The target is ribosomal protein L30 from Gemmatimonadota, a component of the 50S subunit. Its site spans helices and adjoining loops, mixing arginines and histidines with nonpolar residues.

Target sequence: MARNPVVGRQGPGHRAATIPAESEAKTLDVRQTRSSIGHPDTMRRTLRALGIRHHQQTVRVTNTESIRGMLYKVRHLIEVTPA

Starting antibody Fv: VH: QVQLKESGPGILQPSQTLSLTCSFSGFSSETNYFDVSWIRQPSGKGLEWLAHIYVVGKKTYNPSLKSRLKISKDTSNNQVFLKITSVDTADTATYYCVQTYEDYWGQGTSVTVSS VL: DIVLTQSPGSLAVSLGQRATISCRASESLYYDSYNFLHWYQQKPGQPPKLLIYRASNNASGIPDRFSGSGSRTDFTLTINPVEADDVATYYCQQDMNDNETFGAGTKLEIK

Predicted starting complex, target first:
């Protein structure tokens, strides 16, 4: 097991973001940590709709059900922390 | 499929406030994002971006007009609003709302500020 | 403000020929391998329609005779071959920052 059998796509450092439940945090900081290049265009559009135009940009969002749904769509491209 | 329709006063006088409404219909609940720009176009002229409101509520404005512009939304009624204060004849244009997630444009609403 | 300068202002092209429209930005539109420059088509009496996003990607349903190229500050829309349905005004637009701006437009006519 010297390398991830799935050819490194989901290896350490590329894990999907864990999105806190609403009870854990009312407000979240969301940062795009990976480029959307090579991913479906819907992911880019979702990031833009969240207010993130560029890789490494951070936005603060309210932890609602609809926002968590959007974060889930892009969970492999972002880092989410309680704010 | 989402459809957008603008509504406004048609005609108003200088110094009044222009109030515009963008109404959404034909929703899919999975893609109903209030990710909206307002854009205007004077007759025979080019496009001018005015303001944007993101799903998360962040608002951005054309800096040359920012002191006169206010964008807002009422998601429970599927509406986005734009106000432009202290209008003059330079504000005469067709006004479009655009859902930028899927690039859906309304048909536009004509506004004339009479001299 | 990022200023977009389109040229020419108008263009008359014979059916079946190539049309080339230029857009120059006052600042680089390149960030993290993306160019934040888009092309719109507006036919008379209609709202604009997205043709090309991120400089070179055709929007859904846009035929391959439309193509975009360029990077950073210099961008080109190419229509080849030009068809009668292409009579419209073409706008470049940038969303590199929070102040999104449009070019002044290029009117395409059939000669």
């Amino acid at each position: 097991m010297a390398r991830n059998p799935v050819v490194g796509r989901q290896g350490p450092g590329h894990r999907a973001a864990t999105i806190p439940a609403e009870s854990e945090a009312k407000t979240l900081d969301v940062r795009q940590t990976r480029s959307s290049i090579g991913h479906p265009d819907t992911m880019r559009r979702t990031l833009r709709a969240l207010g993130i135009r560029h890789h490494q940009q951070t936005v603060r969002v309210t932890n609602t059900e609809s926002i968590r749904g959007m974060l889930y769509k892009v969970r492999h491209l972002i880092e989410v922390t309680p704010a | 499929q989402v459809q957008l329709k603008e509504s406004g006063p048609g005609i108003l006088q200088p110094s009044q406030t222009l109030s515009l409404t963008c109404s959404f219909s034909g929703f899919s609940s999975e893609t109903n994002y209030f990710d909206v720009s307002w854009i205007r176009q004077p007759s025979g002229k080019g496009l001018e971006w005015l303001a944007h409101i993101y799903v998360v509520g962040k608002k951005t404005y054309n800096p040359s007009l920012k002191s006169r512009l206010k964008i807002s939304k009422d998601t429970s009624n599927n509406q986005v609003f734009l106000k432009i204060t202290s209008v003059d004849t330079a504000d005469t244009a067709t006004y479009y709302c655009v859902q930028t997630y899927e690039d859906y444009w309304g048909q536009g609403t004509s506004v004339t500020v009479s001299s | 403000d990022i200023v977009l300068t389109q040229s020419p202002g108008s263009l008359a092209v014979s059916l079946g020929q190539r049309a080339t429209i230029s857009c120059r930005a006052s600042e680089s539109l390149y960030y993290d391998s993306y160019n934040f420059l888009h092309w719109y088509q507006q036919k008379p009496g209609q709202p604009p329609k997205l043709l090309i996003y991120r400089a070179s990607n055709n929007a859904s349903g846009i035929p391959d005779r439309f193509s975009g190229s360029g990077s950073r500050t210099d961008f080109t829309l190419t229509i080849n071959p030009v068809e009668a349905d292409d009579v419209a005004t073409y706008y470049c637009q940038q969303d590199m920052n929070d102040n999104e701006t449009f070019g002044a437009g290029t009117k395409l006519e059939i000669k």

Heavy and light chain residues carry the prefixes H: and L:, numbered sequentially along each chain; unprefixed residues are the target's. All structures and outcomes here are computed, not measured. Each trial mutates the incumbent, the best design so far.

What happens to affinity with methionine in place of H:Tyr33, glycine in place of L:Ser33 and valine in place of L:Met96? Predicted affinity falls sharply. H:Tyr33 lies against Met70 and hydrogen-bonds to Lys73, L:Ser33 grazes Ile37, and L:Met96 rests on His54. The variant has no reliable pose, but methionine cannot replace the tyrosine's hydroxyl, a plausible cost.

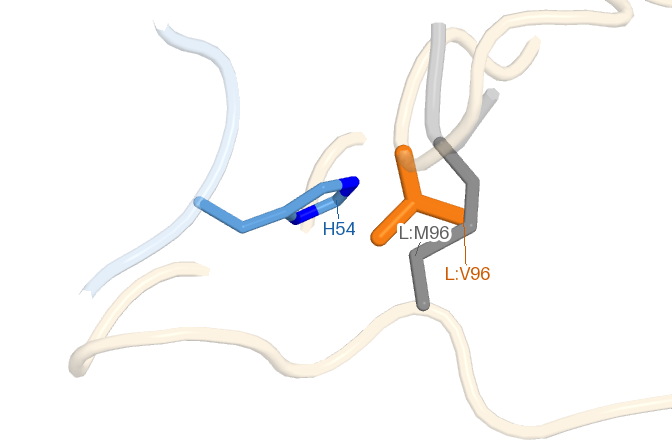
Valine in place of L:Met96 near His54, with the old side chain gray, the new orange and target residues blue. In every panel, a dashed line is a polar contact in that particular model; the discussion ignores those that don't recur across predictions.

Do asparagine in place of H:Lys58, tyrosine in place of H:Glu102 and glycine in place of L:Ser33 push affinity up or down? Far down, the prediction says. The lysine and serine only brush the target, whereas H:Glu102 forms a salt bridge with Arg45. Losing that charge is the likeliest explanation, though the variant's placement is uncertain.

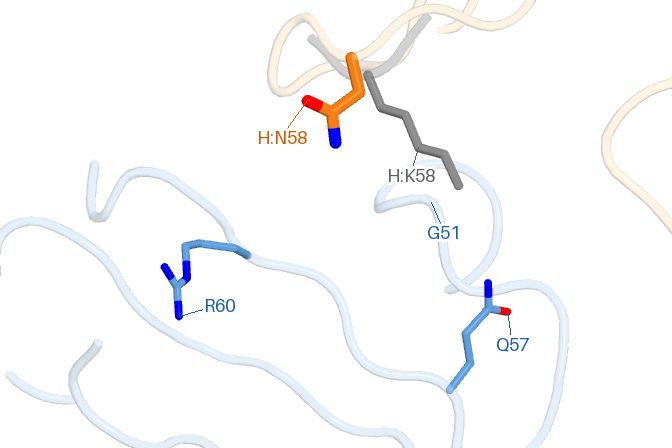
Asparagine in place of H:Lys58, overlaid on the incumbent's pose near Gly51, Gln57 and Arg60.

Characterise the effect of tryptophan in place of H:Glu30 and tyrosine in place of L:Phe36. Strongly unfavourable: predicted binding suffers. H:Glu30 just reaches Lys73, and L:Phe36 leans on His54. These modest contacts do not explain the loss, and no dependable pose emerges.

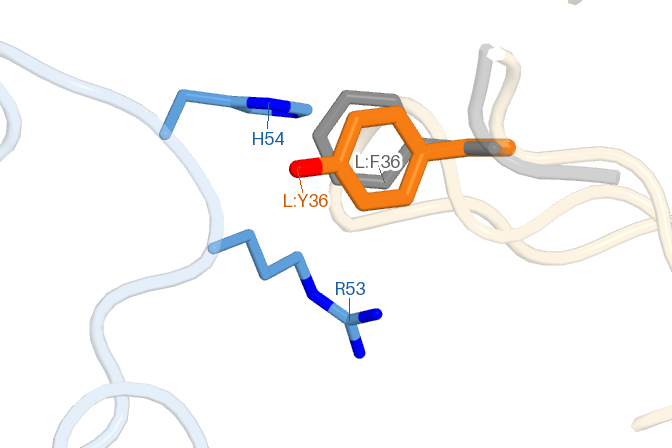
Tyrosine in place of L:Phe36, with Arg53 and His54.

Is the effect of tryptophan in place of H:Tyr101 and valine in place of L:Tyr34 positive, negative or null? Negative, by a wide computed margin. H:Tyr101, in CDR-H3, nestles against Arg45 and Thr46, hydrogen-bonding to both. L:Tyr34 bonds to the loop at Ser36 and Ile37. The new arrangement is unresolved, but tryptophan may be too bulky and valine too short.

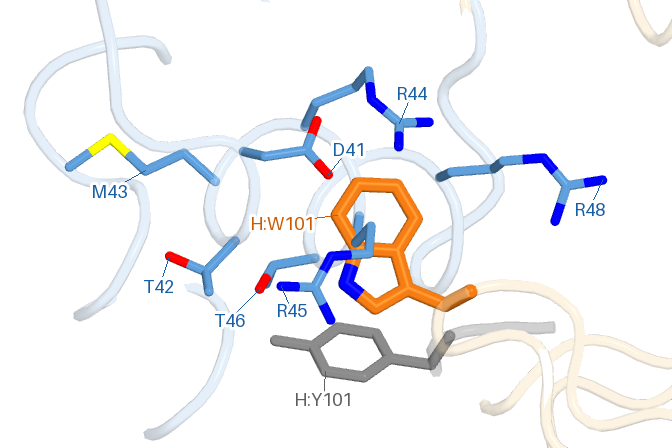
Tryptophan in place of H:Tyr101, overlaid on the incumbent's pose near Thr42, Arg45 and Thr46.

True or false: glutamate in place of H:Tyr101 and tyrosine in place of L:Asp95 weaken binding. True, it is predicted to be much weaker, with no convincing pose. One mutation removes the ring beside Arg45; the other removes salt bridges to Arg48 and Arg53. Adding an acid elsewhere apparently does not compensate.

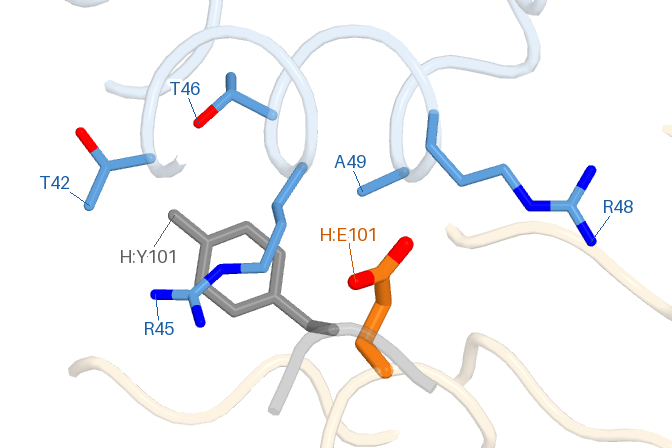
Glutamate in place of H:Tyr101, with Arg45, Thr46 and Arg48.

What happens with asparagine in place of H:Val56 and phenylalanine in place of H:Tyr101? Modelled affinity drops steeply. Valine fits against the nonpolar Leu50 and Val61, which may suit an amide poorly, while phenylalanine lacks the hydroxyl that bonds to Thr46. Without a trustworthy pose, either could be responsible.

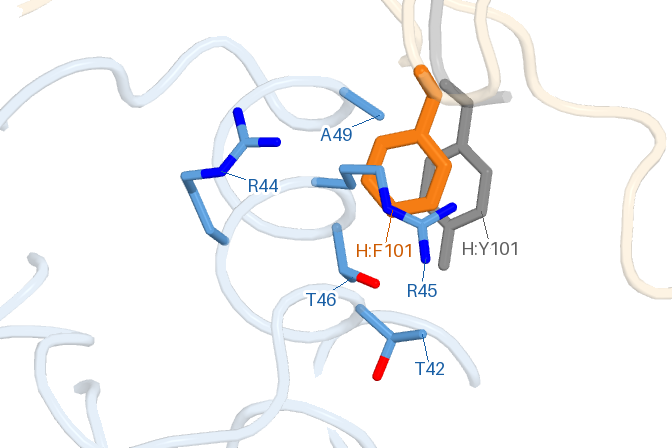
Phenylalanine in place of H:Tyr101, overlaid on the incumbent's pose near Arg45, Thr46 and Ala49.

In your opinion, do valine in place of L:Asp32 and glutamine in place of L:Asp98 move affinity up or down? Down, by prediction, though less than in the preceding trials. L:Asp32 hydrogen-bonds to His55, and L:Asp98 pairs with Arg53. The new contacts are uncertain, but shedding two negative charges probably hurts against this basic surface.

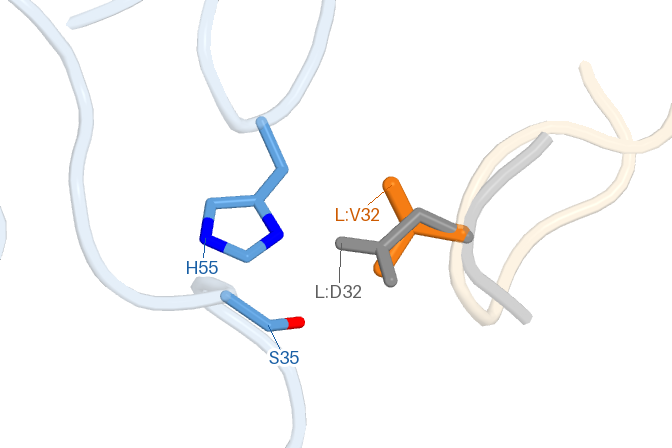
Valine in place of L:Asp32, overlaid on the incumbent's pose near Ser35 and His55.

Characterise the effect of phenylalanine in place of H:Asp35, tryptophan in place of L:Tyr31 and threonine in place of L:Tyr53. Very unfavourable for computed binding. H:Asp35 touches Ala49, L:Tyr31 covers His54 and His55, and the framework residue L:Tyr53 meets Asp41. Two side chains grow and one shrinks, possibly spoiling the fit, but no firm pose shows how.

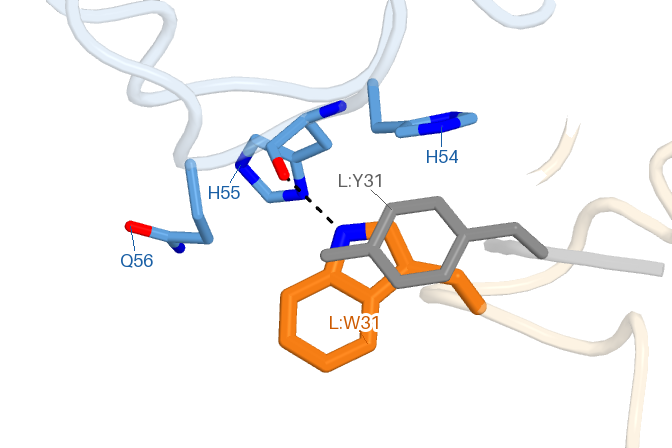
Tryptophan in place of L:Tyr31, with His54, His55 and Gln56.

Is the effect of glutamate in place of H:Phe34, threonine in place of H:Val56 and valine in place of L:Met96 positive, negative or null? Positive, the prediction says. Threonine, shaped much like valine, keeps the packing on Leu50 and Val61 and adds a hydrogen bond to the Leu50 backbone. H:Glu30 and H:Lys58 gain bonds to Lys73 and Gly51. Neither residue at H:34 touches the target steadily, L:Val96 only skims Arg53 and His54, and L:Tyr31 and L:Asp32 lose bonds to His55. Threonine is an attractive explanation, though not isolated. All three mutations enter the incumbent.

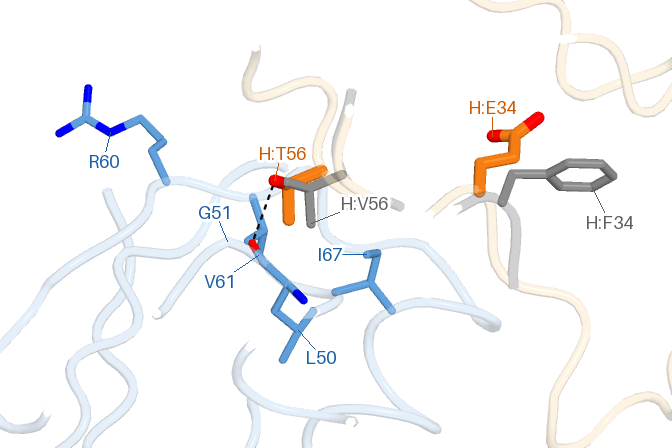
Threonine in place of H:Val56 and glutamate in place of H:Phe34, with Leu50, Gly51 and Val61.

True or false: glycine in place of L:Ser33 and aspartate in place of L:Glu100 weaken binding. False, predicted binding strengthens. Glycine loosens the contact with Ile37, and the shorter acid keeps its bridge to Arg53 but loses Arg48. Meanwhile H:Tyr54 settles against Leu50 and Arg53, and L:Tyr31 regains its bond to the His55 backbone, so the benefit may be indirect. Both mutations are kept. With L:Gly33 and L:Val96 now tolerated, suspicion for the first trial falls on the loss of H:Tyr33.

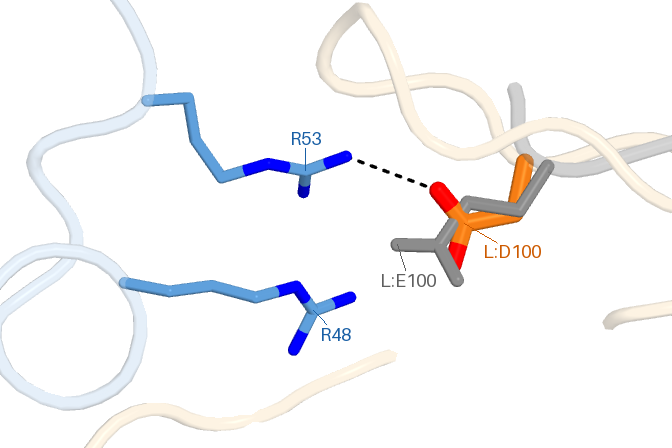
Aspartate in place of L:Glu100, with Arg48 and Arg53.

What happens with serine in place of H:Asp35 and glycine in place of L:Tyr31? Expected affinity falls heavily, and the pose becomes uncertain. Serine shortens the side chain touching Ala49, while glycine removes the entire ring lying on His54 and His55, probably the greater sacrifice.

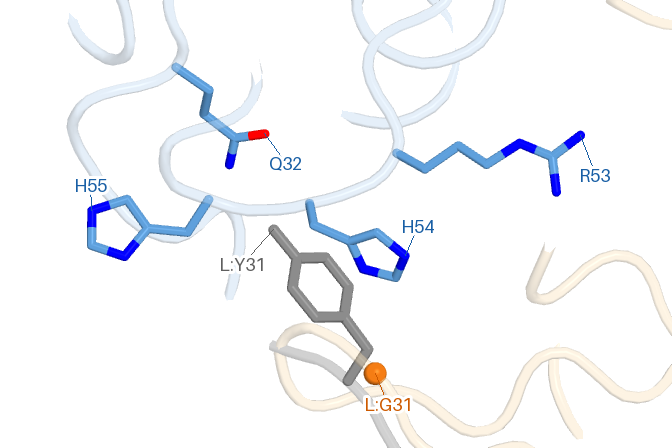
Glycine in place of L:Tyr31, with Arg53, His54 and His55.

Do tryptophan in place of H:Glu102 and aspartate in place of L:Tyr31 send affinity up or down? A long way down, as modelled. The salt bridge to Arg45 and the ring on the histidines are both given up. No settled pose separates their costs, but each recurs from an earlier losing trial.

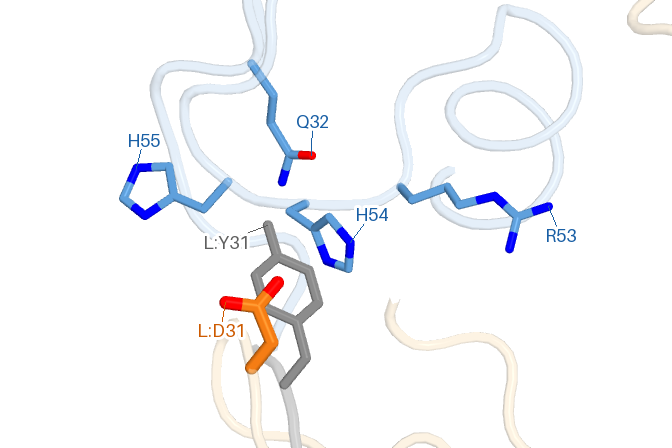
Aspartate in place of L:Tyr31, with Arg53, His54 and His55.

Characterise the effect of valine in place of H:Thr56 and phenylalanine in place of H:Tyr101. Markedly unfavourable for predicted binding. Valine retains the packing but forfeits the bond to the Leu50 backbone, and neighbouring H:Tyr54 and H:Lys58 lose contacts too. Phenylalanine preserves the tyrosine's contacts with Arg45 and Ala49 and adds Thr46. This hints that the threonine hydroxyl matters, although the contacts hardly explain so large a drop.

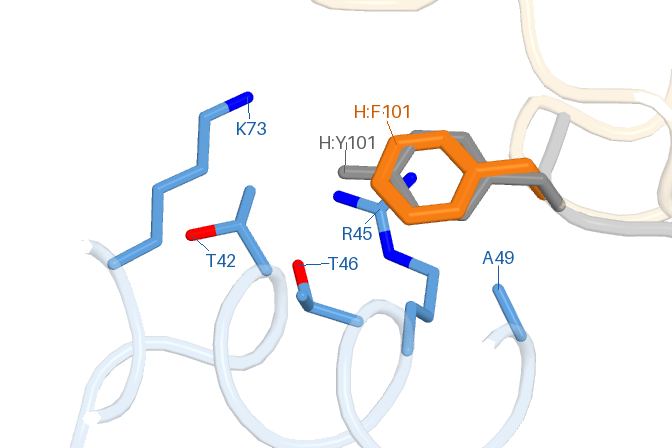
Phenylalanine in place of H:Tyr101, with Arg45, Thr46 and Ala49.

Is the effect of arginine in place of H:Tyr101 and valine in place of L:Tyr34 positive, negative or null? Strongly negative in the prediction, with no secure pose. Arginine brings like charge toward Arg45, and valine removes a tyrosine that now lies on Ile37 and Arg44 and hydrogen-bonds to the latter. Either could contribute.

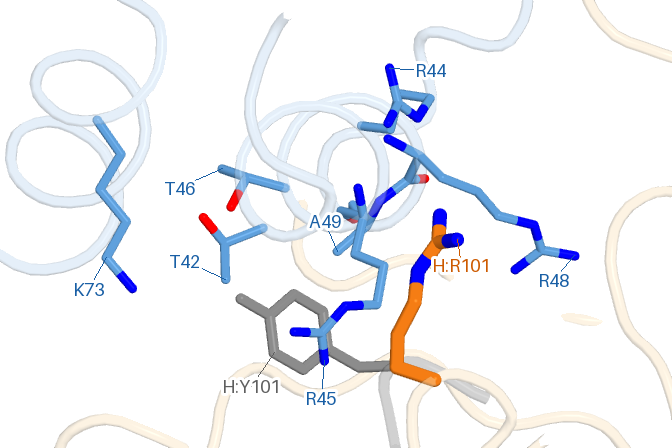
Arginine in place of H:Tyr101, overlaid on the incumbent's pose near Arg44, Arg45 and Arg48.

True or false: tyrosine in place of L:Phe36 and histidine in place of L:Asn97 weaken binding. False, it is predicted to be far stronger. L:Phe36 has no steady contact in the incumbent, whereas tyrosine reaches Arg48. Histidine keeps the asparagine's backbone bond to Arg53, adds a bond to that residue's backbone and rests on His54. L:Asp98 also bonds to His54, although L:Tyr31 loses its bond to His55. Both mutations are adopted, and their shares are unknown. The third trial's loss may therefore reflect H:Trp30 or the different background.

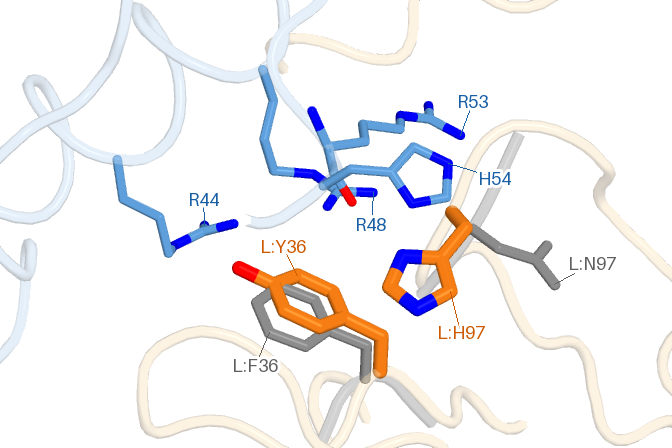
Histidine in place of L:Asn97 and tyrosine in place of L:Phe36, with Arg48, Arg53 and His54.

This last design is the best overall, with much stronger predicted binding than the start. It carries H:Glu34, H:Thr56, L:Gly33, L:Tyr36, L:Val96, L:His97 and L:Asp100.

Final sequences: VH: QVQLKESGPGILQPSQTLSLTCSFSGFSSETNYEDVSWIRQPSGKGLEWLAHIYVTGKKTYNPSLKSRLKISKDTSNNQVFLKITSVDTADTATYYCVQTYEDYWGQGTSVTVSS VL: DIVLTQSPGSLAVSLGQRATISCRASESLYYDGYNYLHWYQQKPGQPPKLLIYRASNNASGIPDRFSGSGSRTDFTLTINPVEADDVATYYCQQDVHDNDTFGAGTKLEIK

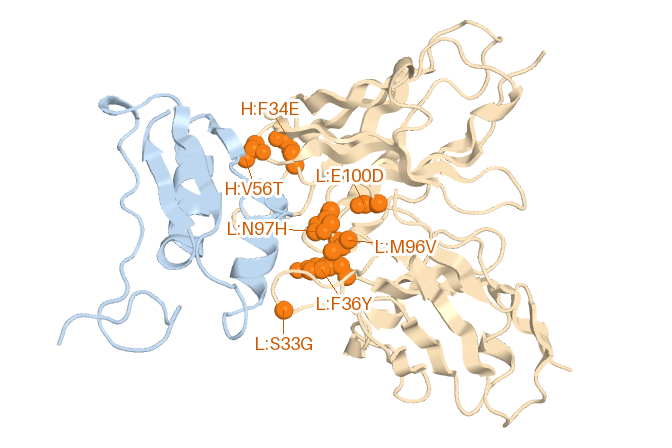
The final complex, with target pale blue, binder pale orange and mutated side chains as orange spheres.

The predictions favour a binder that meets this target's arginines with acids: H:Glu102 for Arg45, L:Asp95 for Arg48 and L:Asp100 for Arg53. They favour rings alongside, with tyrosines at H:33 by Met70 and Lys73, H:101 by Arg45, L:31 by the histidines, L:34 by Arg44 and L:36 by Arg48, plus histidine at L:97 by His54. At H:56, a small branched side chain with a hydroxyl appears to suit Leu50 and Val61. They discourage neutralising the interface acids, introducing tryptophan at the positions tried, or replacing the contacting tyrosines, especially H:Tyr101 and L:Tyr31. Because mutations always come in groups, each single-position preference remains an inference.